The nanobody covered a largely hydrophobic patch of helices and loops on thioredoxin from Motilimonas pumila, with a lysine and several polar groups among its features. All structures and binding effects described here were predicted by computation, and none was measured.

Target sequence: MMKKLILLFLLSFQAHAELNADMSVFFSYRCKPCEIMKQHLDTFAAKHQVDIHYIEVEQHPELCQQYRVTATPTLFVGEQKVEMKGLQSFQQLDQELLAMLAHLD

Starting nanobody, numbered sequentially along the chain: QVQLVETGGGLVQAGGSLRLSCATSGFISSADFIGWYRQAPGKERELVASIIFGDMLAYADSVKGRFTISRDNAKNTISLEMNSLKPDDTAVYYCNIWTYGRGRSDNWGQGTQVTVSS

Here is the predicted structure of the unmutated complex.
Amino acid sequence: MMKKLILLFLLSFQAHAELNADMSVFFSYRCKPCEIMKQHLDTFAAKHQVDIHYIEVEQHPELCQQYRVTATPTLFVGEQKVEMKGLQSFQQLDQELLAMLAHLD
Amino acid sequence: QVQLVETGGGLVQAGGSLRLSCATSGFISSADFIGWYRQAPGKERELVASIIFGDMLAYADSVKGRFTISRDNAKNTISLEMNSLKPDDTAVYYCNIWTYGRGRSDNWGQGTQVTVSS
């Protein structure tokens, strides 16, 4: 009885507050760059066996405020926002993602 | 609404080159997406080249190494340099831009015809 209540409480707590995947991607269905990024990251995730959680910003305004997400797409590795400014290619992005993922462990 | 005018298309032999230009009433310096699309007869419009996230270039596999997208923020123009053209590149080419928070742009220009003869 008490174990089930504690488990439900913990699951509810994590569903509201935490980025728990290797990567999280804040996106919008009305976002053209998001479509391009998703196609790329699906391939990246399969190749490198990375868990990616996609978060639709209009359904999760509280997470956007908590993680200071003001544009889409916004990528996180663990709890760390990926800096997109200055990247010239998806090859450079992948190098940055792999470097950040290595620091999770 | 955003106005889009594509120019620079024409008839070219396979292996040839063309440079397309796009003038737009929207400010490209503030755009979150800048793209070139093409539509061949009987096919869906497809994205072939884009500038995203400010500086990041992306290309469809079918055009990688042959096409180069660029922008000139001062002239508010977008370009597509097309080299080593193939008959399969024959299509009407369209540009478009998108800015976060302004909603979707479903406004398309007339496009510019590119025809590559074998």
């Amino acid at each position: 009885m008490m174990k089930k209540l504690i488990l439900l409480f913990l699951l509810s707590f994590q569903a509201h507050a935490e980025l728990n995947a290797d990567m999280s991607v804040f996106f919008s269905y009305r976002c053209k760059p998001c479509e391009i990024m998703k196609q790329h990251l699906d391939t990246f995730a399969a190749k490198h066996q990375v868990d990616i959680h996609y978060i639709e910003v209009e359904q999760h305004p509280e997470l956007c405020q908590q993680y200071r997400v003001t544009a889409t797409p916004t990528l996180f590795v663990g709890e760390q926002k990926v800096e997109m400014k200055g990247l010239q290619s998806f090859q450079q992005l992948d190098q940055e993602l792999l470097a950040m993922l290595a620091h999770l462990d | 609404q955003v106005q889009l005018v594509e120019t620079g298309g024409g008839l070219v032999q396979a292996g040839g080159s063309l440079r397309l230009s796009c003038a737009t009433s929207g400010f490209i310096s503030s755009a979150d997406f800048i793209g070139w699309y093409r539509q061949a007869p009987g096919k869906e419009r497809e994205l072939v080249a884009s500038i995203i996230f400010g500086d990041m270039l992306a290309y469809a596999d079918s055009v990688k190494g042959r096409f180069t997208i660029s922008r000139d923020n001062a002239k508010n123009t977008i370009s597509l340099e097309m080299n080593s053209l193939k008959p399969d590149d024959t299509a009407v080419y369209y540009c478009n831009i998108w800015t976060y928070g302004r909603g979707r742009s479903d406004n398309w220009g007339q496009g510019t015809q590119v025809t590559v003869s074998s």

The first variant combined F53W and D55G in CDR2. Binder Phe53 had rested against target Pro33, Met37, Pro73 and Met84, while Asp55 grazed target Leu87 and Gln88. The result was a large predicted loss. No reliable binding pose emerged; tryptophan may have been too bulky, or glycine may have loosened the loop.

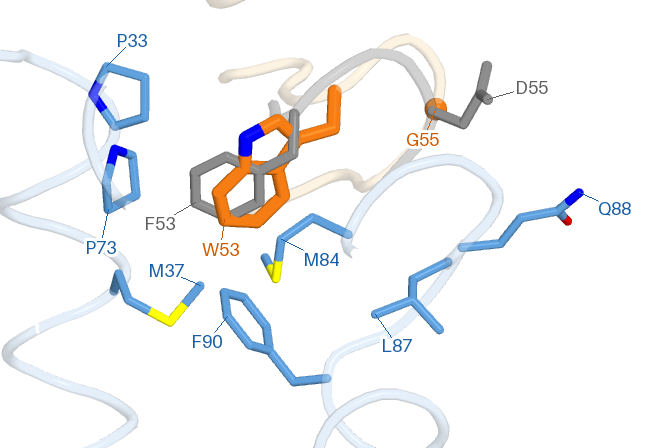
F53W and D55G, with old side chains gray, new ones orange and target residues, including Pro33, Met84 and Gln88, blue. Each close-up shows one of several predicted models, with close polar atoms joined by dashes; the text counts only contacts that most of the models share.

W98I replaced a CDR3 tryptophan that lay along target Arg30 through Pro33 and hydrogen-bonded to the Arg30 backbone. Predicted binding was sharply reduced. The nanobody could not be placed with confidence, suggesting that this stretch needed a broad aromatic face.

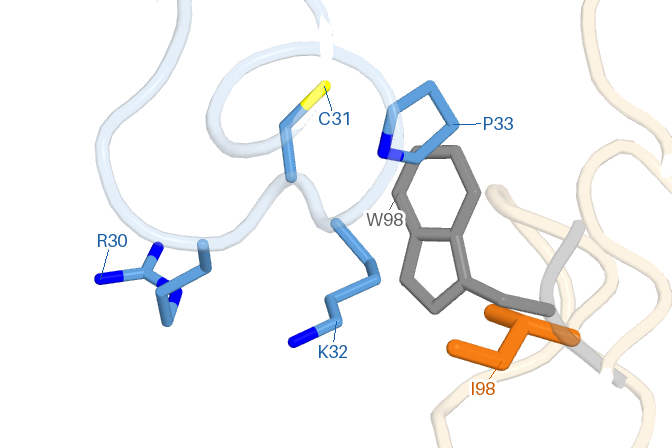
W98I beside target Arg30, Cys31, Lys32 and Pro33.

S50R and L57F altered CDR2, where Ser50 brushed target Ile36 and Leu57 shared a backbone hydrogen bond with target Gln88. This variant ranked far lower than the start. Its pose was uncertain, and either larger side chain could have crowded the interface.

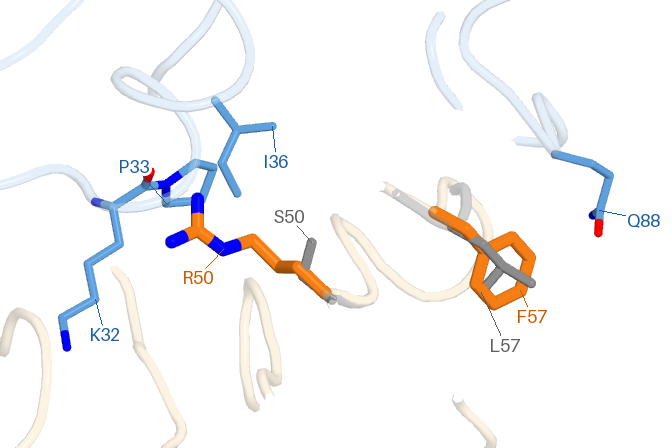
S50R and L57F, overlaid on the earlier pose, near target Ile36 and Gln88.

F33Y added a hydroxyl to the CDR1 ring that touched target Lys32, Pro33 and Ile36. The variant was predicted to bind more weakly. Tyrosine kept the same partners, so the contacts did not explain the loss.

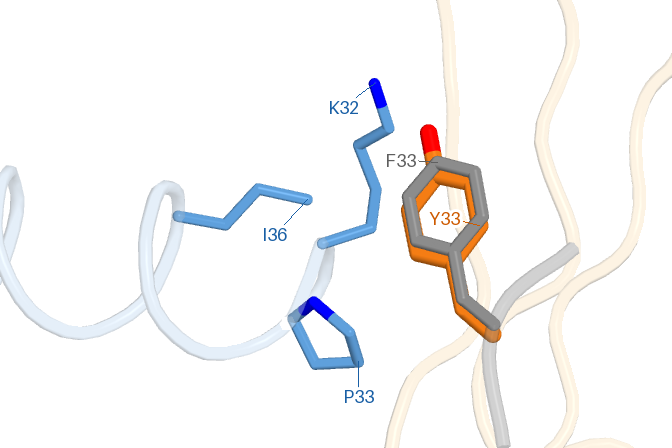
F33Y against target Lys32, Pro33 and Ile36.

F53S removed the binder ring nestled among the target's prolines and methionines. Predicted binding was essentially unchanged, and the start remained the incumbent. Serine reached only target Met84, implying that the ring had contributed less than its contacts suggested.

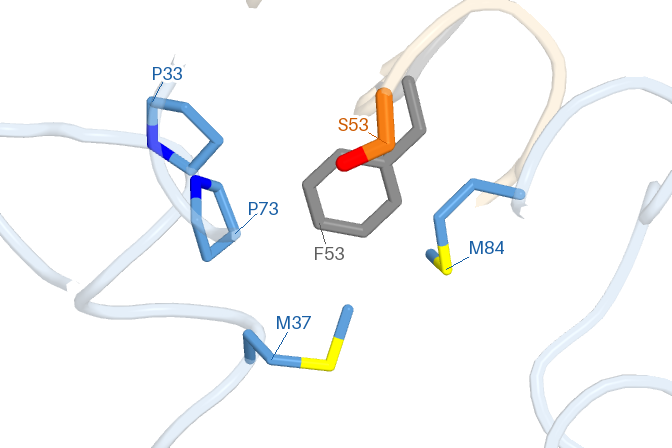
F53S near target Pro33, Met37, Pro73 and Met84.

D55E lengthened the acid near target Leu87 and Gln88, while W98Y shrank the aromatic along target Arg30 through Pro33. The pair ranked about level with the start and was not kept. Tyr98 preserved the backbone hydrogen bond, and binder Asn96 and Asp106 gained a hydrogen bond and a salt bridge, respectively, to target Lys32, perhaps offsetting lost packing on Arg30.

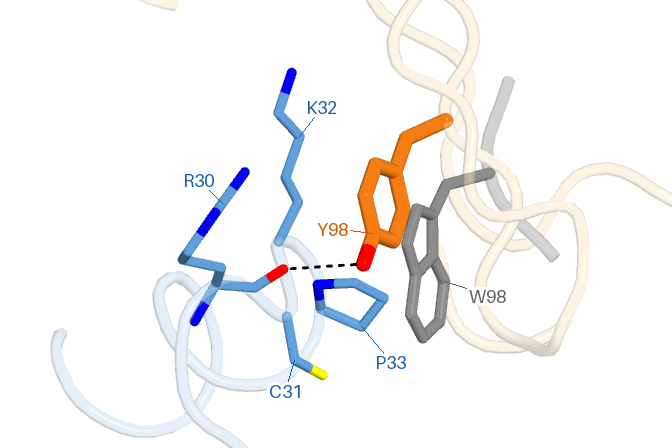
W98Y beside target Arg30 through Pro33.

W98Y was then paired with F53I, changing both the tryptophan on that stretch and the phenylalanine against target Pro33, Met37, Pro73 and Met84. Predicted binding improved, making this variant the incumbent. Ile53 touched target Pro73 and Met84, Tyr98 kept only target Lys32 and Pro33, and binder Asn96 and Asp106 again engaged Lys32. A compact hydrophobe may have fitted better at position 53, though this comparison could not separate the mutations.

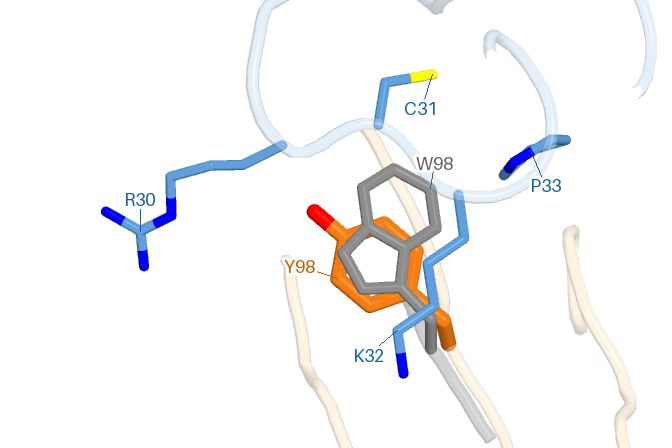
W98Y, made alongside F53I, near target Arg30 through Pro33.

D55I put a hydrophobe in place of the binder aspartate, which now leaned on target Gln88. It ranked far below the incumbent. Isoleucine actually touched more of the target, spanning Gly86 through Gln88, so contacts alone were a poor guide. The aspartate may have supported the shape or solvation of CDR2.

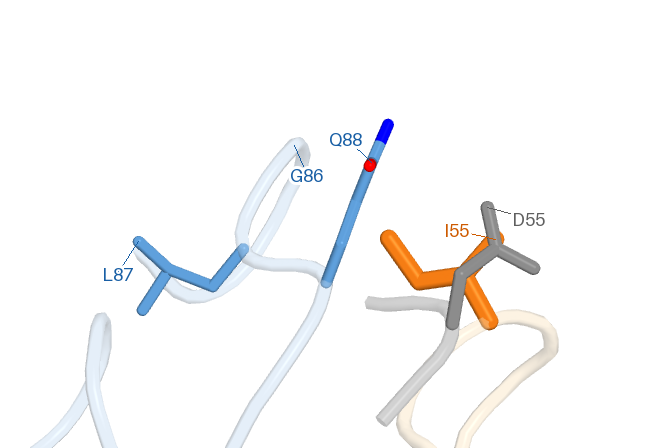
D55I beside target Gly86, Leu87 and Gln88.

D55Y and N96Y replaced that same aspartate and the CDR3 asparagine bonded to target Lys32. A large predicted loss followed. The tyrosines contacted target Gln88 and Lys32, but the lysine lost both its hydrogen bond and its salt bridge to binder Asp106. Leaving its charge without partners was one plausible cost, and removing Asp55 another.

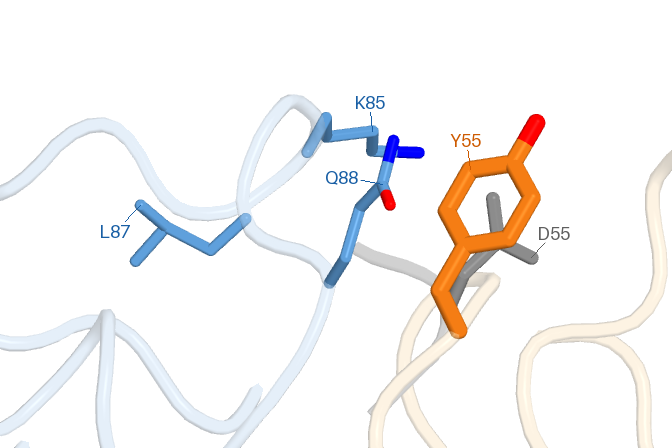
D55Y near target Lys85, Leu87 and Gln88.

Y98W restored tryptophan where tyrosine touched target Lys32 and Pro33. This variant ranked higher and became the incumbent. The larger ring reached target Cys31, apparently outweighing the loss of both polar links to Lys32. Only F53I now distinguished the design from the start, which isolated that mutation as a predicted gain.

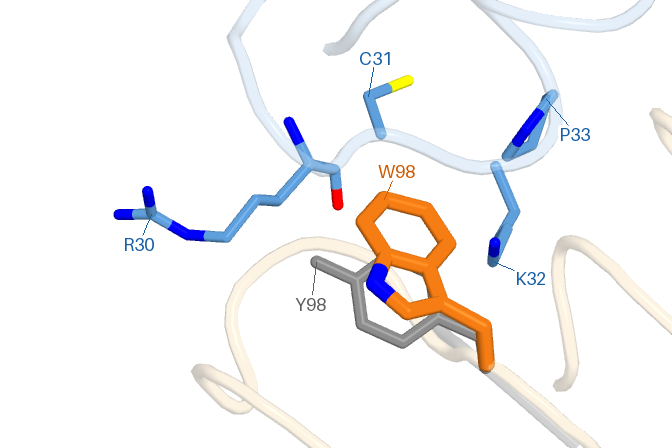
Y98W along target Arg30 through Pro33.

Next came L57I and Y100Q. Binder Leu57 skimmed target Gln88 and Phe90, and Tyr100 in CDR3 lay against target Ala71 and Thr72. Together they gave a predicted gain, and both were carried forward. Gln100 stayed on Ala71 and hydrogen-bonded to the backbone and side chain of Thr72, while binder Asn96 regained target Lys32. Since Ile57 made little contact, glutamine's bonds were the likelier cause, although neither mutation was tested alone.

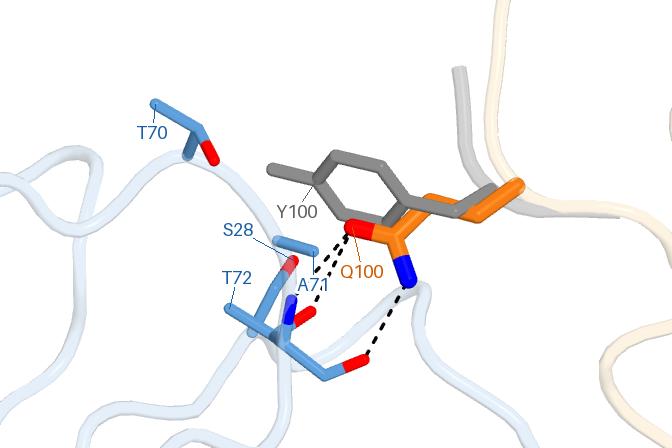
Y100Q near target Ser28, Thr70, Ala71 and Thr72.

F33Q and D106W exchanged the binder ring on target Lys32 and Ile36 and the CDR3 aspartate that, in this incumbent, again formed a salt bridge with Lys32. Predicted binding was reduced. Gln33 retained the ring's partners, but Trp106 found no stable contact and the Asn96 hydrogen bond vanished. The lysine's loss of polar partners probably contributed.

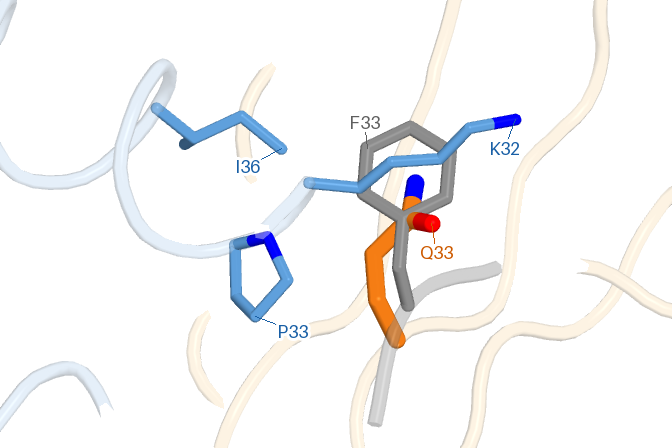
F33Q against target Lys32, Pro33 and Ile36.

F33I and D55S changed the same ring and the aspartate beside target Gln88. The variant was predicted to bind far more weakly. Ile33 touched only target Pro33, Ser55 made glancing contact, and binder Trp98 shifted from target Lys32 toward Ser28, Arg30 and Thr72. Either mutation might have disturbed how the loops were seated.

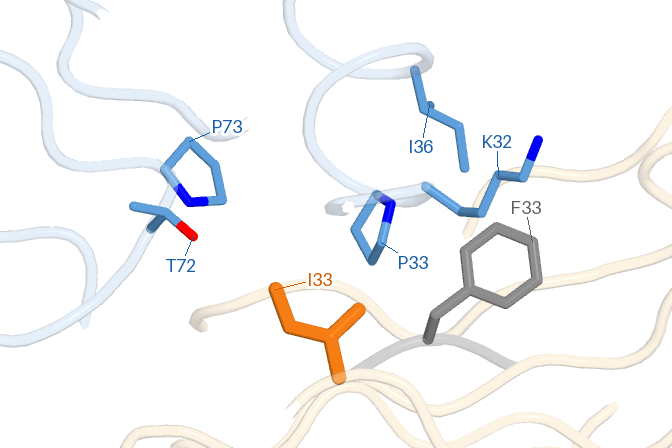
F33I with target Lys32, Pro33, Ile36, Thr72 and Pro73.

I53L and D106H altered the isoleucine on target Pro73 and Met84 and the aspartate paired with target Lys32. The combination ranked lower. Leucine traded Met84 for target Pro33, histidine made no lasting contact, and binder Asn96 released Lys32. The missing negative charge, the altered branching or both could have been responsible.

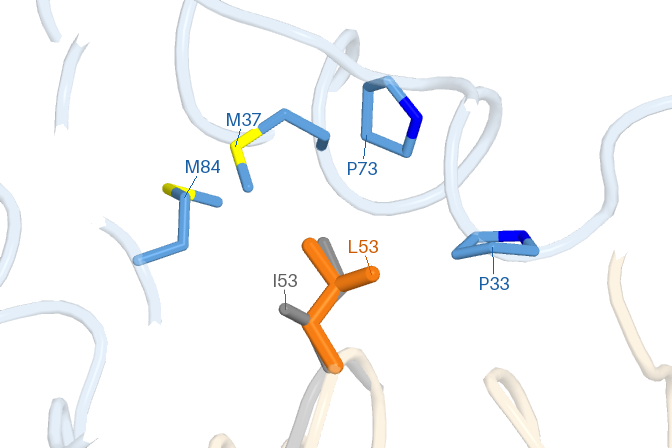
I53L among target Pro33, Met37, Pro73 and Met84.

M56E introduced a charge where the CDR2 methionine lay across target Ser89, Phe90 and Leu93. Predicted binding fell steeply. No dependable pose remained, consistent with the cost of burying a carboxylate against hydrophobic side chains.

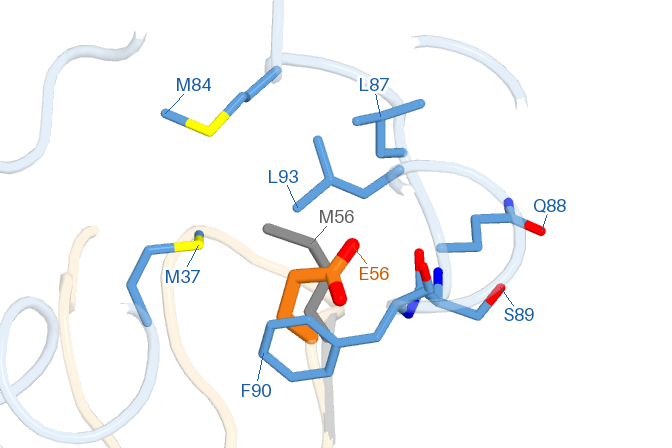
M56E, overlaid on the earlier pose, near target Ser89, Phe90 and Leu93.

D32F and I52M replaced a CDR1 aspartate that just reached target Pro33 and a CDR2 isoleucine set against target Pro33, Ile36 and Phe90. The variant ranked far lower. Its placement was unreliable, so the cause stayed open: flexible methionine may have fitted poorly, or phenylalanine may have distorted CDR1.

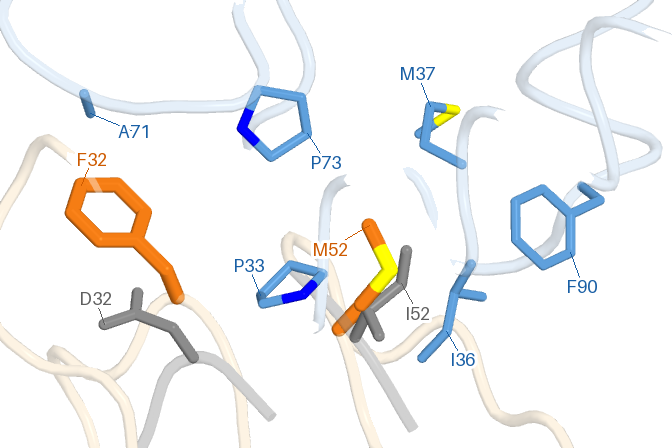
D32F and I52M near target Pro33, Ile36 and Phe90.

The best design overall carried F53I, L57I and Y100Q. It ranked far higher than the start and had a confidently predicted interface.

Final sequence: QVQLVETGGGLVQAGGSLRLSCATSGFISSADFIGWYRQAPGKERELVASIIIGDMIAYADSVKGRFTISRDNAKNTISLEMNSLKPDDTAVYYCNIWTQGRGRSDNWGQGTQVTVSS

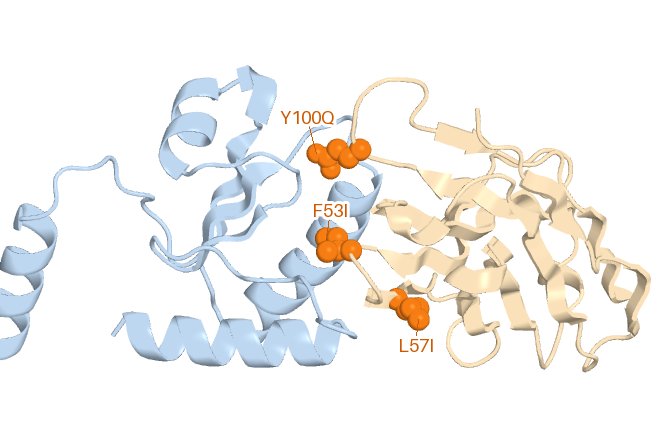
The final complex, with the target pale blue, the binder pale orange and the F53I, L57I and Y100Q side chains as orange spheres.

Against this target, the predictions favored a hydrophobic core with polar partners around it. The core used binder Phe33 and Trp98 as aromatic faces around target Lys32, Ile52 and Met56 against target Phe90, and a compact, branched Ile53 on target Pro73 and Met84. Around it, the favored design offered Gln100 to target Thr72, Asn96 and Asp106 to target Lys32, and an acid at position 55 beside target Gln88. The clearest changes to avoid, each tested alone, were isoleucine at binder position 55 or 98, glutamate at 56 and tyrosine at 33. Replacing Asp106 also accompanied predicted losses, though always alongside another mutation.